# Shaping a minibinder against a DUF2141 protein

The target was a DUF2141 domain-containing protein from Oceanicaulis.

Target sequence: MLLSLIAALGSVSVTVSTPNPEGDMYVSICSEDTFLSGACEHGLRRAATAEDVFVFDDVPAGQWAVQVWRDPEGDGEMRTMAFGIPAEPVVISNDPPMNFGPPRFRDAAVTVGEAGVELELSIR

Starting binder sequence: GIYLDEEDLWIIYEVLRNNGVPVAPNKDIYQVPENIEEDPDLDEVEEIIRMLKSYLRRTSDPVLRRRLRRIIRKVEEYLRRKRAQ

Predicted starting complex, target first:
């Protein structure tokens, strides 16, 4: 009975490595509704280093996608190339397949429970 | 400007990604077709054309080949217009 009144929470630990430790590193934890957007429910931003660990405490149990993006200039602006295409390094949990369209949340998602989850991601 | 619909933009995205360009799949940008009015670096446009043509040469799927030729034509016509200004 008491457990049914407490939302289950887990810790998400994301180890991020890069050969290009310039600018800022952004790690986001996104629901299906916020996947591939700039408005994810959980986020951390730090100066980029070759390897860092981003820890998110108290993530509600459920399905989440992890997105990592690096802002090489550290100015918080999304760089674009011709035709408005975002030209920034990005990686997504589970490296979901893409076939001339956006990756699907179900292919990116990890399950967060009380035991937590640990991920290792590499980004350019 | 140039008109590139969502399908066009996702095809360009995939071609760039397969050529090693660090591009992001931010869906907010690709969801609605629009007339693109920005003034891009024309050397970048030329490089995109080269990558599209290279990808076309390596692709055997006839549906994808037809789509790539259409995109290449649009972007080449755009480049010619901008360089004539």
């Amino acid at each position: 009975m008491l457990l049914s009144l407490i939302a289950a929470l887990g810790s998400v630990s994301v180890t991020v490595s890069t050969p290009n430790p310039e600018g800022d590193m952004y790690v986001s934890i996104c629901s299906e509704d916020t996947f591939l957007s700039g408005a994810c429910e959980h986020g951390l931003r730090r100066a980029a280093t070759a390897e860092d660990v981003f820890v998110f405490d108290d993530v509600p149990a459920g399905q989440w996608a992890v997105q990592v993006w690096r802002d090489p200039e550290g100015d918080g602006e999304m760089r674009t190339m011709a035709f408005g295409i975002p030209a920034e390094p990005v990686v997504i949990s589970n490296d979901p397949p893409m076939n001339f369209g956006p990756p699907r949340f179900r292919d990116a998602a990890v399950t967060v429970g009380e035991a937590g989850v640990e991920l290792e991601l590499s980004i350019r | 400007g140039i008109y590139l619909d969502e399908e066009d933009l996702w095809i360009i995205y995939e071609v760039l990604r397969n050529n090693g360009v660090p591009v992001a799949p931010n869906k907010d940008i690709y969801q609605v077709p629009e007339n693109i009015e920005e003034d891009p670096d024309l050397d970048e446009v030329e490089e995109i054309i080269r990558m599209l043509k290279s990808y076309l040469r390596r692709t055997s799927d006839p549906v994808l080949r037809r789509r790539l030729r259409r995109i290449i034509r649009k972007v080449e016509e755009y480049l010619r217009r901008k360089r004539a200004q």

Every structure and binding effect described here was predicted by computer, not measured.

## The central loop and its neighboring helices

Step 1 changed the binder's P to A at position 22 and I to L at position 36, both in loops. P22 had touched target P89 and shared a backbone hydrogen bond with target E88, while I36 had rested on target F83. The prediction was essentially unchanged, and the starting design remained the running best. A22 kept both contacts, suggesting that they did not require proline's ring. L36 left F83, which binder V32 now reached.

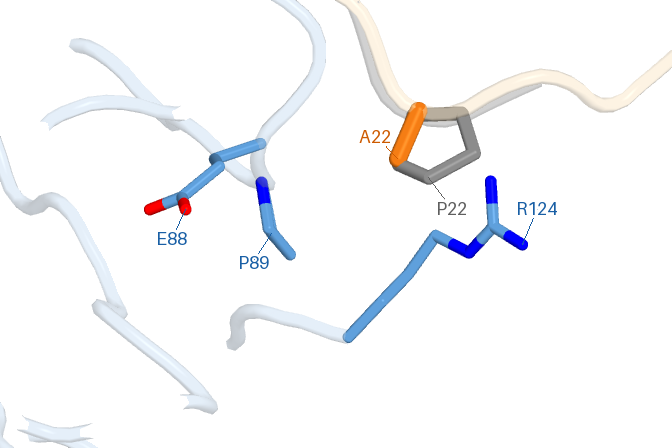
P to A at position 22 beside target E88, P89 and R124, with the old side chain gray, the new one orange and target residues blue. Each close-up shows one of several predicted models, with close polar atoms joined by dashes; the text goes by what most predictions agree on, which may be fewer bonds.

Step 2 combined L to Q at position 16, I to V at position 36 and E to D at position 44. On the target, L16 had touched M81 and I85, I36 had met F83, and E44 had contacted M81 and hydrogen-bonded to A82's backbone. The variant was predicted to bind far more weakly. It could not be placed reliably, though putting polar glutamine against hydrophobic residues was one plausible cost.

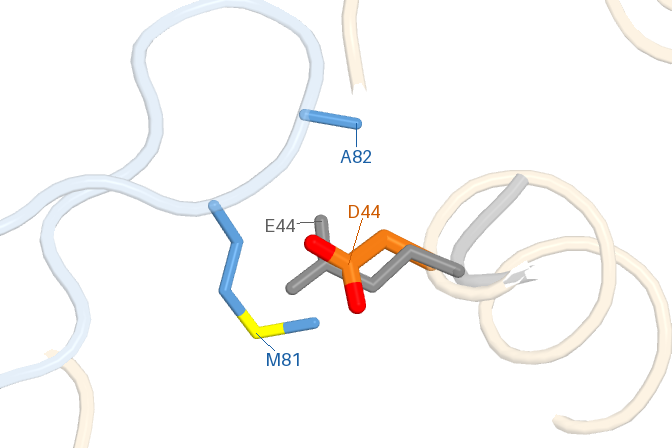
E to D at position 44, with target M81 and A82.

Step 3 altered the first helix: W to S at position 10 and L to F at position 16. W10 had covered target F100, G101 and P102, and L16 had met target M81 and I85. This pair came out far behind in the prediction, with no dependable binding arrangement. Serine may have given up too much surface, or phenylalanine may have crowded its neighbors.

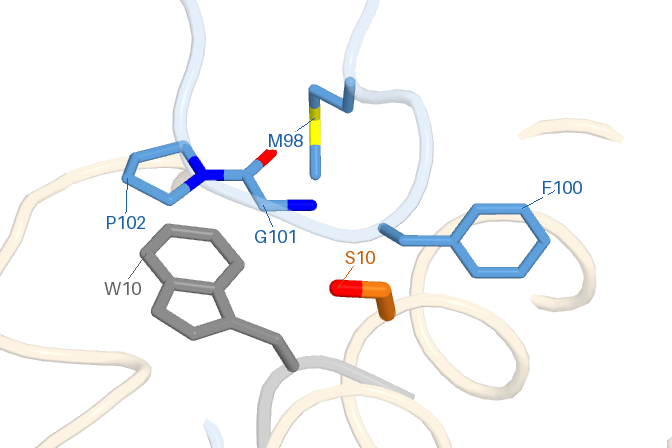
W to S at position 10, with target M98, F100, G101 and P102.

In step 4, V to K at position 23 accompanied I to Q at position 48. The loop's V23 had leaned on target I85, and the third helix's I48 on target M81 and F83. Predicted binding was much weaker. The binder's placement became uncertain, perhaps because charged and polar groups are costly to bury against an oily surface.

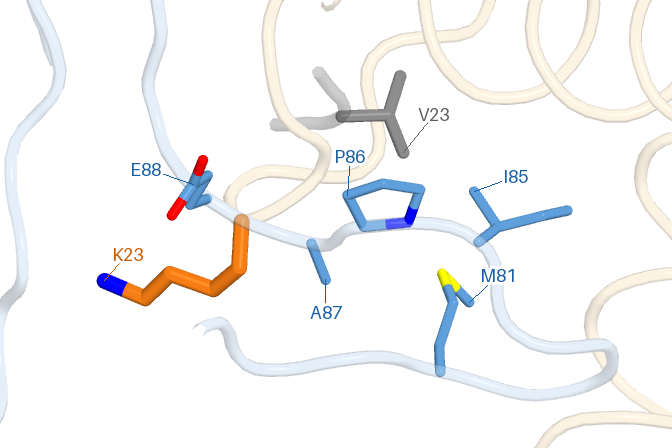
V to K at position 23, overlaid on the earlier design's pose, near target M81, I85 and P86.

Step 5 tried E to K at position 14 and L to Y at position 16, where the old residues had touched target F100 and the target's M81 and I85 pair, respectively. The design fell far behind in the prediction. No trustworthy complex emerged to separate the charge reversal from the added bulk. Three replacements of L16 had now fared badly, although none had been tested alone.

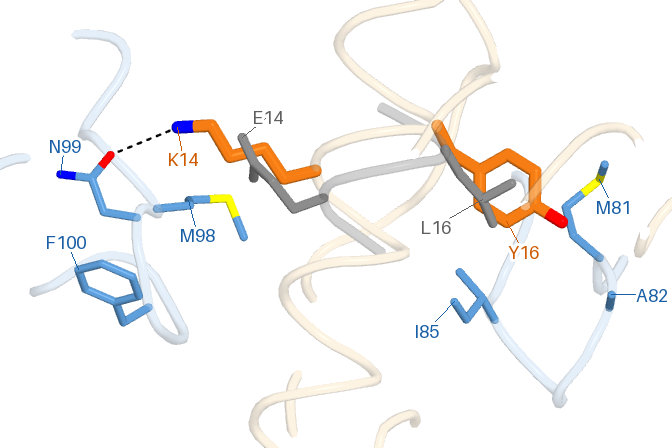
L to Y at position 16 and E to K at position 14, near target M81, I85 and F100.

## Around target P86 and P89

Step 6 made three mutations: L to W at position 4, K to L at position 27 and Y to L at position 30. L4 had touched target F83, and Y30 target P86. K27 had lain against target L36, hydrogen-bonding to its backbone and that of neighboring F35. The variant was predicted to bind more weakly. W4 still reached F83, but L27 lost the F35 bond, L30 left P86, and binder G20 lost its backbone bond to target R124. Any of these losses could have contributed.

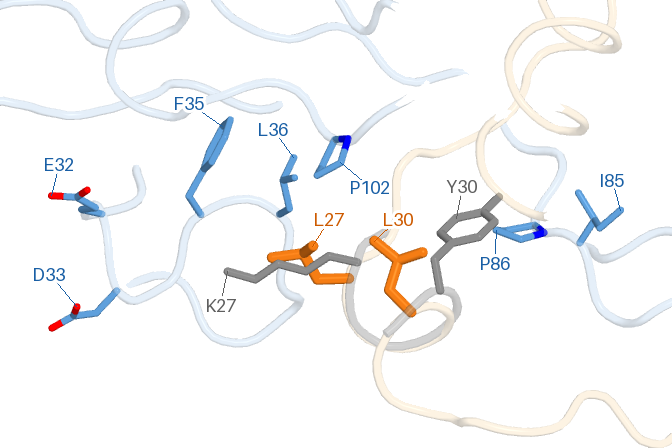
K to L at position 27 and Y to L at position 30, near target F35, L36 and P86.

Step 7 paired E to T at position 14 with I to F at position 29, in the second helix. E14 had touched target F100, and I29 target P86. This design came out ahead in the prediction and became the running best. Both residues kept their partners, so the contacts did not explain the gain. An aromatic ring often sits well against proline, and threonine removed a charge beside hydrophobic F100; either might have helped.

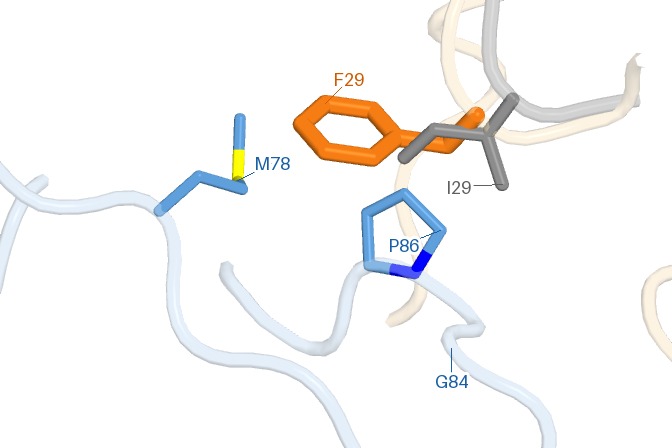
I to F at position 29, with target M78, G84 and P86.

Step 8 introduced W to E at position 10 and P to W at position 22. W10 had lain over target G101 and P102, while P22 had touched target P89 and bonded to E88's backbone. The pair was predicted to bind much more weakly. E10 hydrogen-bonded to G101's backbone but left P102, and W22 reached target R124 but lost the E88 bond. The new contacts apparently could not replace the old fit.

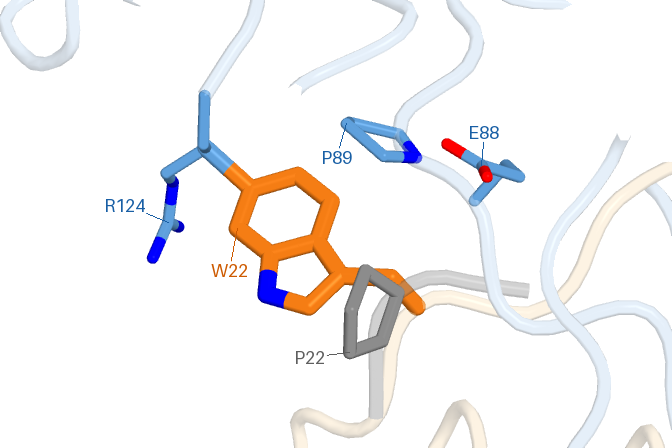
P to W at position 22, with target E88, P89 and R124.

Step 9 changed three loop residues: P to S at position 22, E to D at position 37 and P to A at position 40. P22 had engaged target E88 and P89, E37 had lacked a consistent partner, and P40 had touched target A82. Predicted to bind more tightly, this became the running best. D37 and A40 both reached target F83, possibly outweighing the loss of the E88 bond and of a salt bridge between binder R17 and target D95.

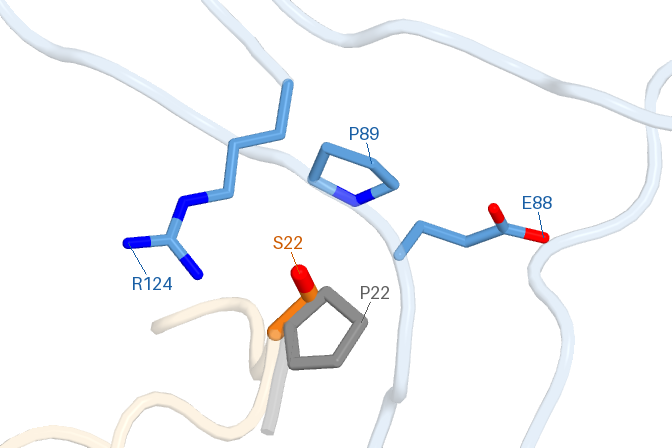
P to S at position 22, with target E88, P89 and R124.

Step 10 tested S to Y at position 22 and Y to W at position 30, replacing residues that had rested on target P89 and P86, respectively. The prediction put it far behind. Y22 added a hydrogen bond to target R124, but W30 lost P86 and binder L16 left target M81. The larger rings may have disturbed the surrounding packing.

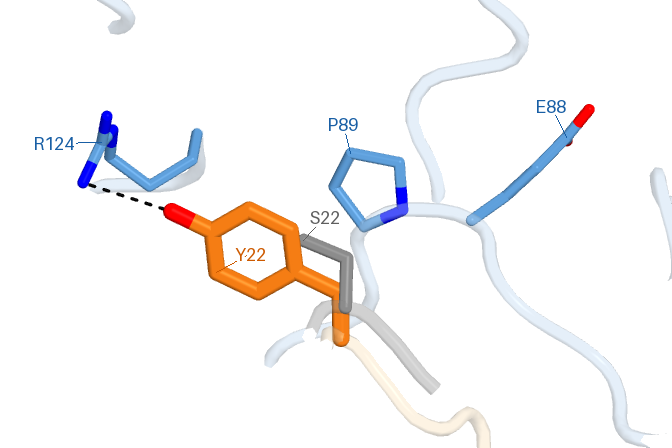
S to Y at position 22, with target E88, P89 and R124.

## The surface around target V90, M98 and F100

Step 11 brought T to G at position 14 and Y to A at position 30. T14 had touched target F100 and hydrogen-bonded to its backbone, and Y30 had met target P86. Predicted binding weakened. G14 only grazed the target, A30 lost P86, and binder F29 slipped off target G84 and I85. Lost side-chain surface was a likely cause, and glycine may also have loosened the helix.

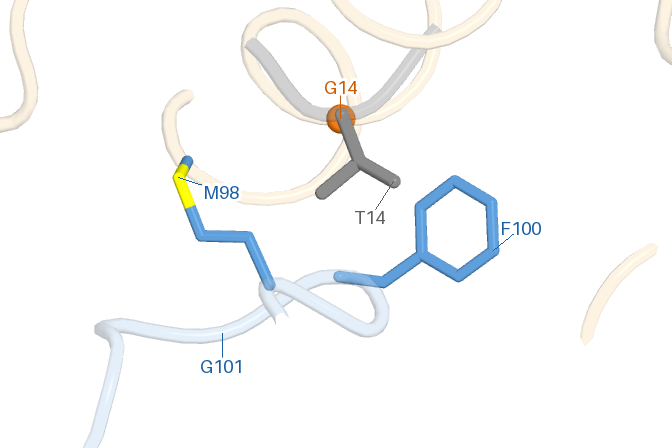
T to G at position 14, with target M98, F100 and G101.

Step 12 combined R to M at position 17, A to I at position 24 and N to V at position 26. On the target, R17 had touched M98, A24 had nestled among M78, P86 and V90, and N26 had brushed L36 and P86. The variant came out far behind in the prediction. M17 kept M98 and I24 added target W69 and E88, but binder F29 lost target G84 and I85. Extra bulk at position 24 may have shifted the loop.

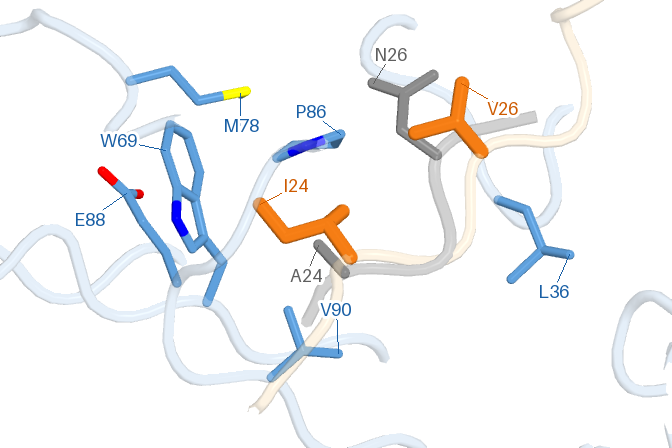
A to I at position 24 and N to V at position 26, near target L36, W69, M78, P86 and V90.

Step 13 made S to T at position 22, P to E at position 25 and F to M at position 29. Their target partners had been P89 for S22; L36, V90 and P103 for P25; and G84, I85 and P86 for F29. The result was predicted to bind far more weakly. T22 gained a bond to target R124, but E25 moved to target I92 and M98, and M29 kept only P86. A charge among hydrophobic residues and the missing aromatic ring were both plausible costs.

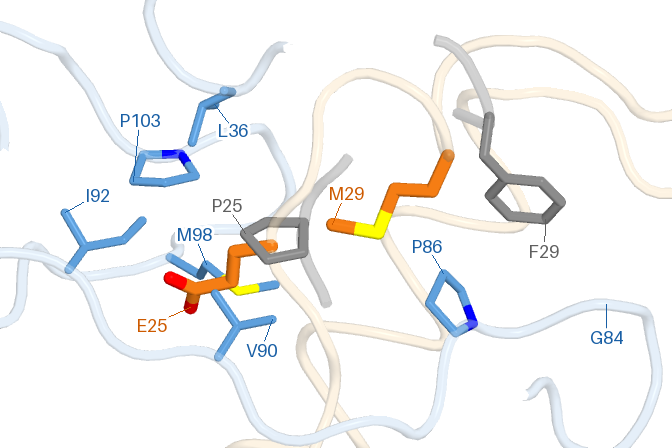
P to E at position 25 and F to M at position 29, near target P86, V90, I92 and M98.

In step 14 came L to W at position 4 and R to I at position 17. L4 had touched target F83, and R17 target M98. The design trailed by a wide margin in the prediction. Both contacts survived, yet binder L16, V23 and F29 lost target M81, I85 and G84, respectively. The new shapes may have altered how the binder sat.

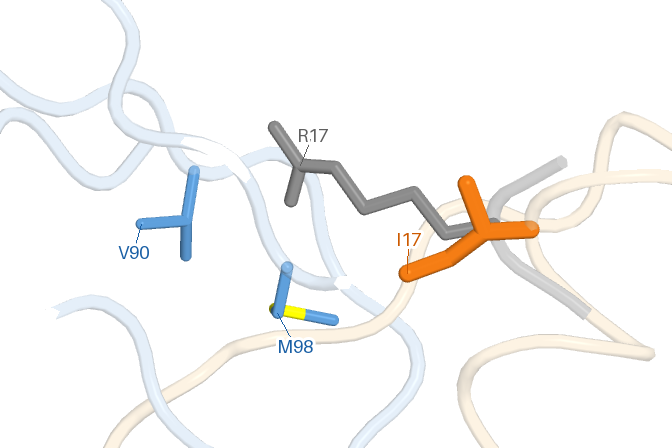
R to I at position 17, with target V90 and M98.

## Along the target from M78 to P86

Step 15 tried I to A at position 12 and Y to H at position 78. I12 had skimmed target I85, and Y78, in the fourth helix, had pressed against target F83. Much weaker binding was predicted. Neither new residue held a target contact, binder I2 also left F83, and binder A24 lost its backbone bond to target P86. The smaller side chains may have loosened the pocket around F83.

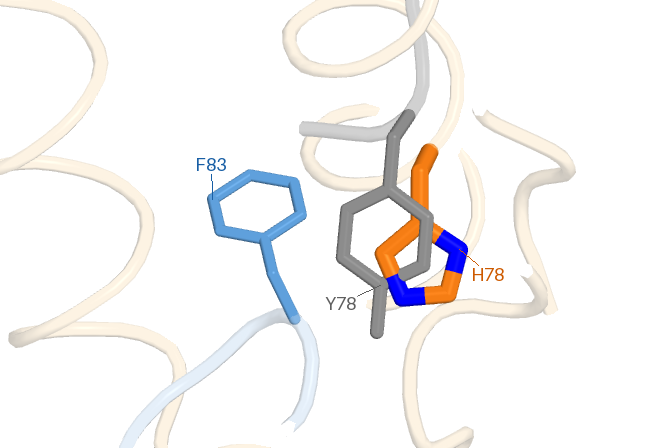
Y to H at position 78, with target F83.

Step 16 joined F to V at position 29 with E to Y at position 44. F29 had spanned target G84 through P86, while E44 had touched target M81 and bonded to A82's backbone. This pair landed far behind in the prediction. V29 kept only P86, Y44 kept only M81, and binder A24's backbone bond disappeared. Valine probably lacked the ring's reach, and tyrosine the geometry for glutamate's hydrogen bond.

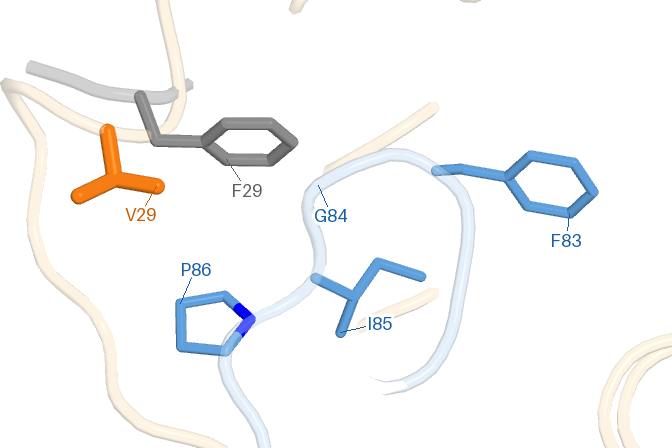
F to V at position 29, with target F83, G84, I85 and P86.

Step 17 combined N to A at position 26, E to D at position 44 and V to L at position 75. On the target, N26 had grazed L36 and P86, E44 had engaged M81 and A82, and V75 had touched F83. The variant was predicted to bind much more weakly. L75 kept F83, but D44 lost the A82 bond, perhaps because aspartate is one carbon shorter. Binder A24 and Y30 also stopped packing against target P86.

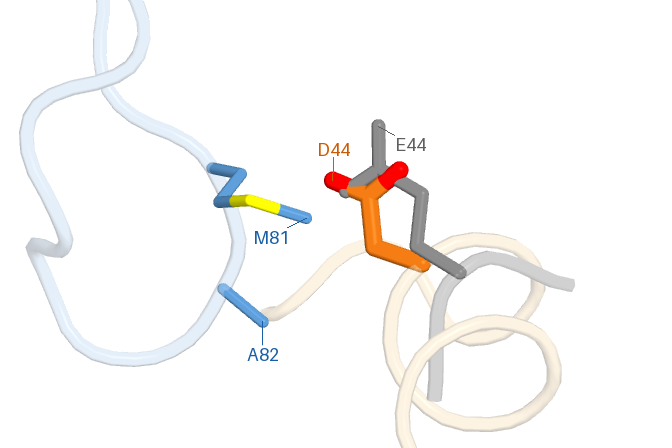
E to D at position 44, with target M81 and A82.

Step 18 changed A to Y at position 24 and P to I at position 25. A24 had sat against target M78, P86 and V90, and P25 against target L36, V90 and P103. In the prediction, the pair came out far behind. Y24 added target W69, I25 traded V90 for target M98, and binder V23 and F29 both lost target I85. As in step 12, a larger residue at position 24 may have displaced its neighbors, and losing proline may have relaxed the loop.

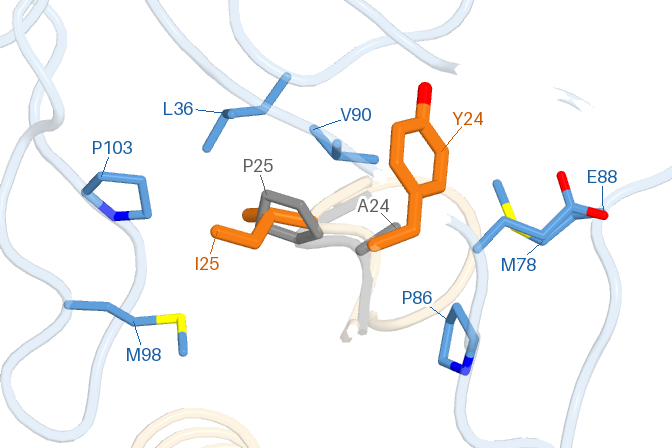
A to Y at position 24 and P to I at position 25, near target M78, P86, V90 and M98.

Step 19 paired V to N at position 32 with V to L at position 75. The loop residue V32 had made no lasting target contact, while V75 had met target F83 from the fourth helix. This design was predicted to bind far more tightly and became the running best. N32 stayed off the target and L75 kept F83. Binder S22 gained the backbone bond to target E88, N26 settled on target P86 and F29 reached F83, although A24 stopped packing against P86 and I48 against F83. Leucine may have filled the pocket better, but it had also appeared in step 17's loss, and asparagine may have reshaped its loop. Neither could be credited alone.

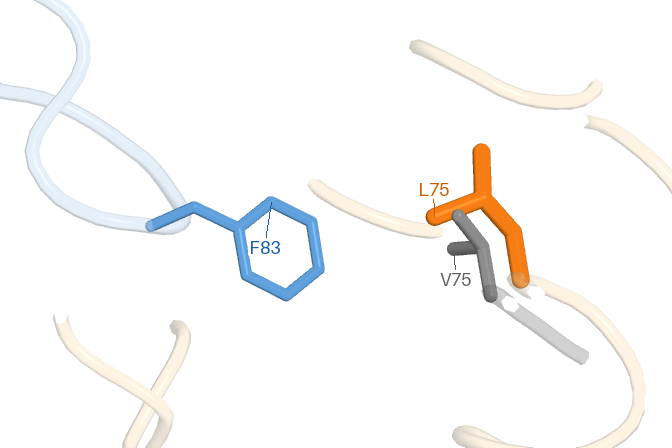
V to L at position 75, with target F83.

## The whole interface

The best design overall came from step 19 and stood far ahead of the start in the prediction, with a confidently modelled interface. It carried T14 and F29 from step 7, S22, D37 and A40 from step 9, and N32 and L75 from step 19.

Final binder sequence: GIYLDEEDLWIIYTVLRNNGVSVAPNKDFYQNPENIDEDADLDEVEEIIRMLKSYLRRTSDPVLRRRLRRIIRKLEEYLRRKRAQ

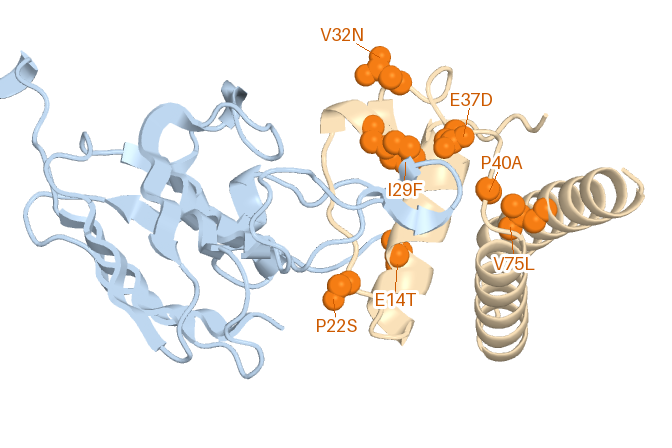
The final complex, with the target pale blue, the binder pale orange and side chains that differ from the start as orange spheres.

The predictions favored a largely hydrophobic pocket around target F83, formed by binder I2, L4, F29, I36, V45, L75 and Y78, with short D37 and A40 alongside. Against target M81, they favored binder L16 and I48, plus a glutamate at position 44 long enough to reach target A82's backbone. For the target's F100 through P103, the preferred partners were a broad tryptophan at position 10 and a small, hydrogen-bonding threonine at position 14.

In the central loop, the predictions favored compact residues at positions 22 and 24, with backbone bonds to target E88 and P86, followed by proline at 25. Nearby, binder K27 held target L36, and aromatic F29 and Y30 covered P86.

Because mutations always came in groups, these preferences remain inferences. On that evidence, the predictions favored avoiding large rings at position 22, bulk at 24, replacements for L16 or Y30, and polar or truncated side chains where hydrophobic packing was already established. A new contact at the mutated residue was often a poor trade when its neighbors lost theirs.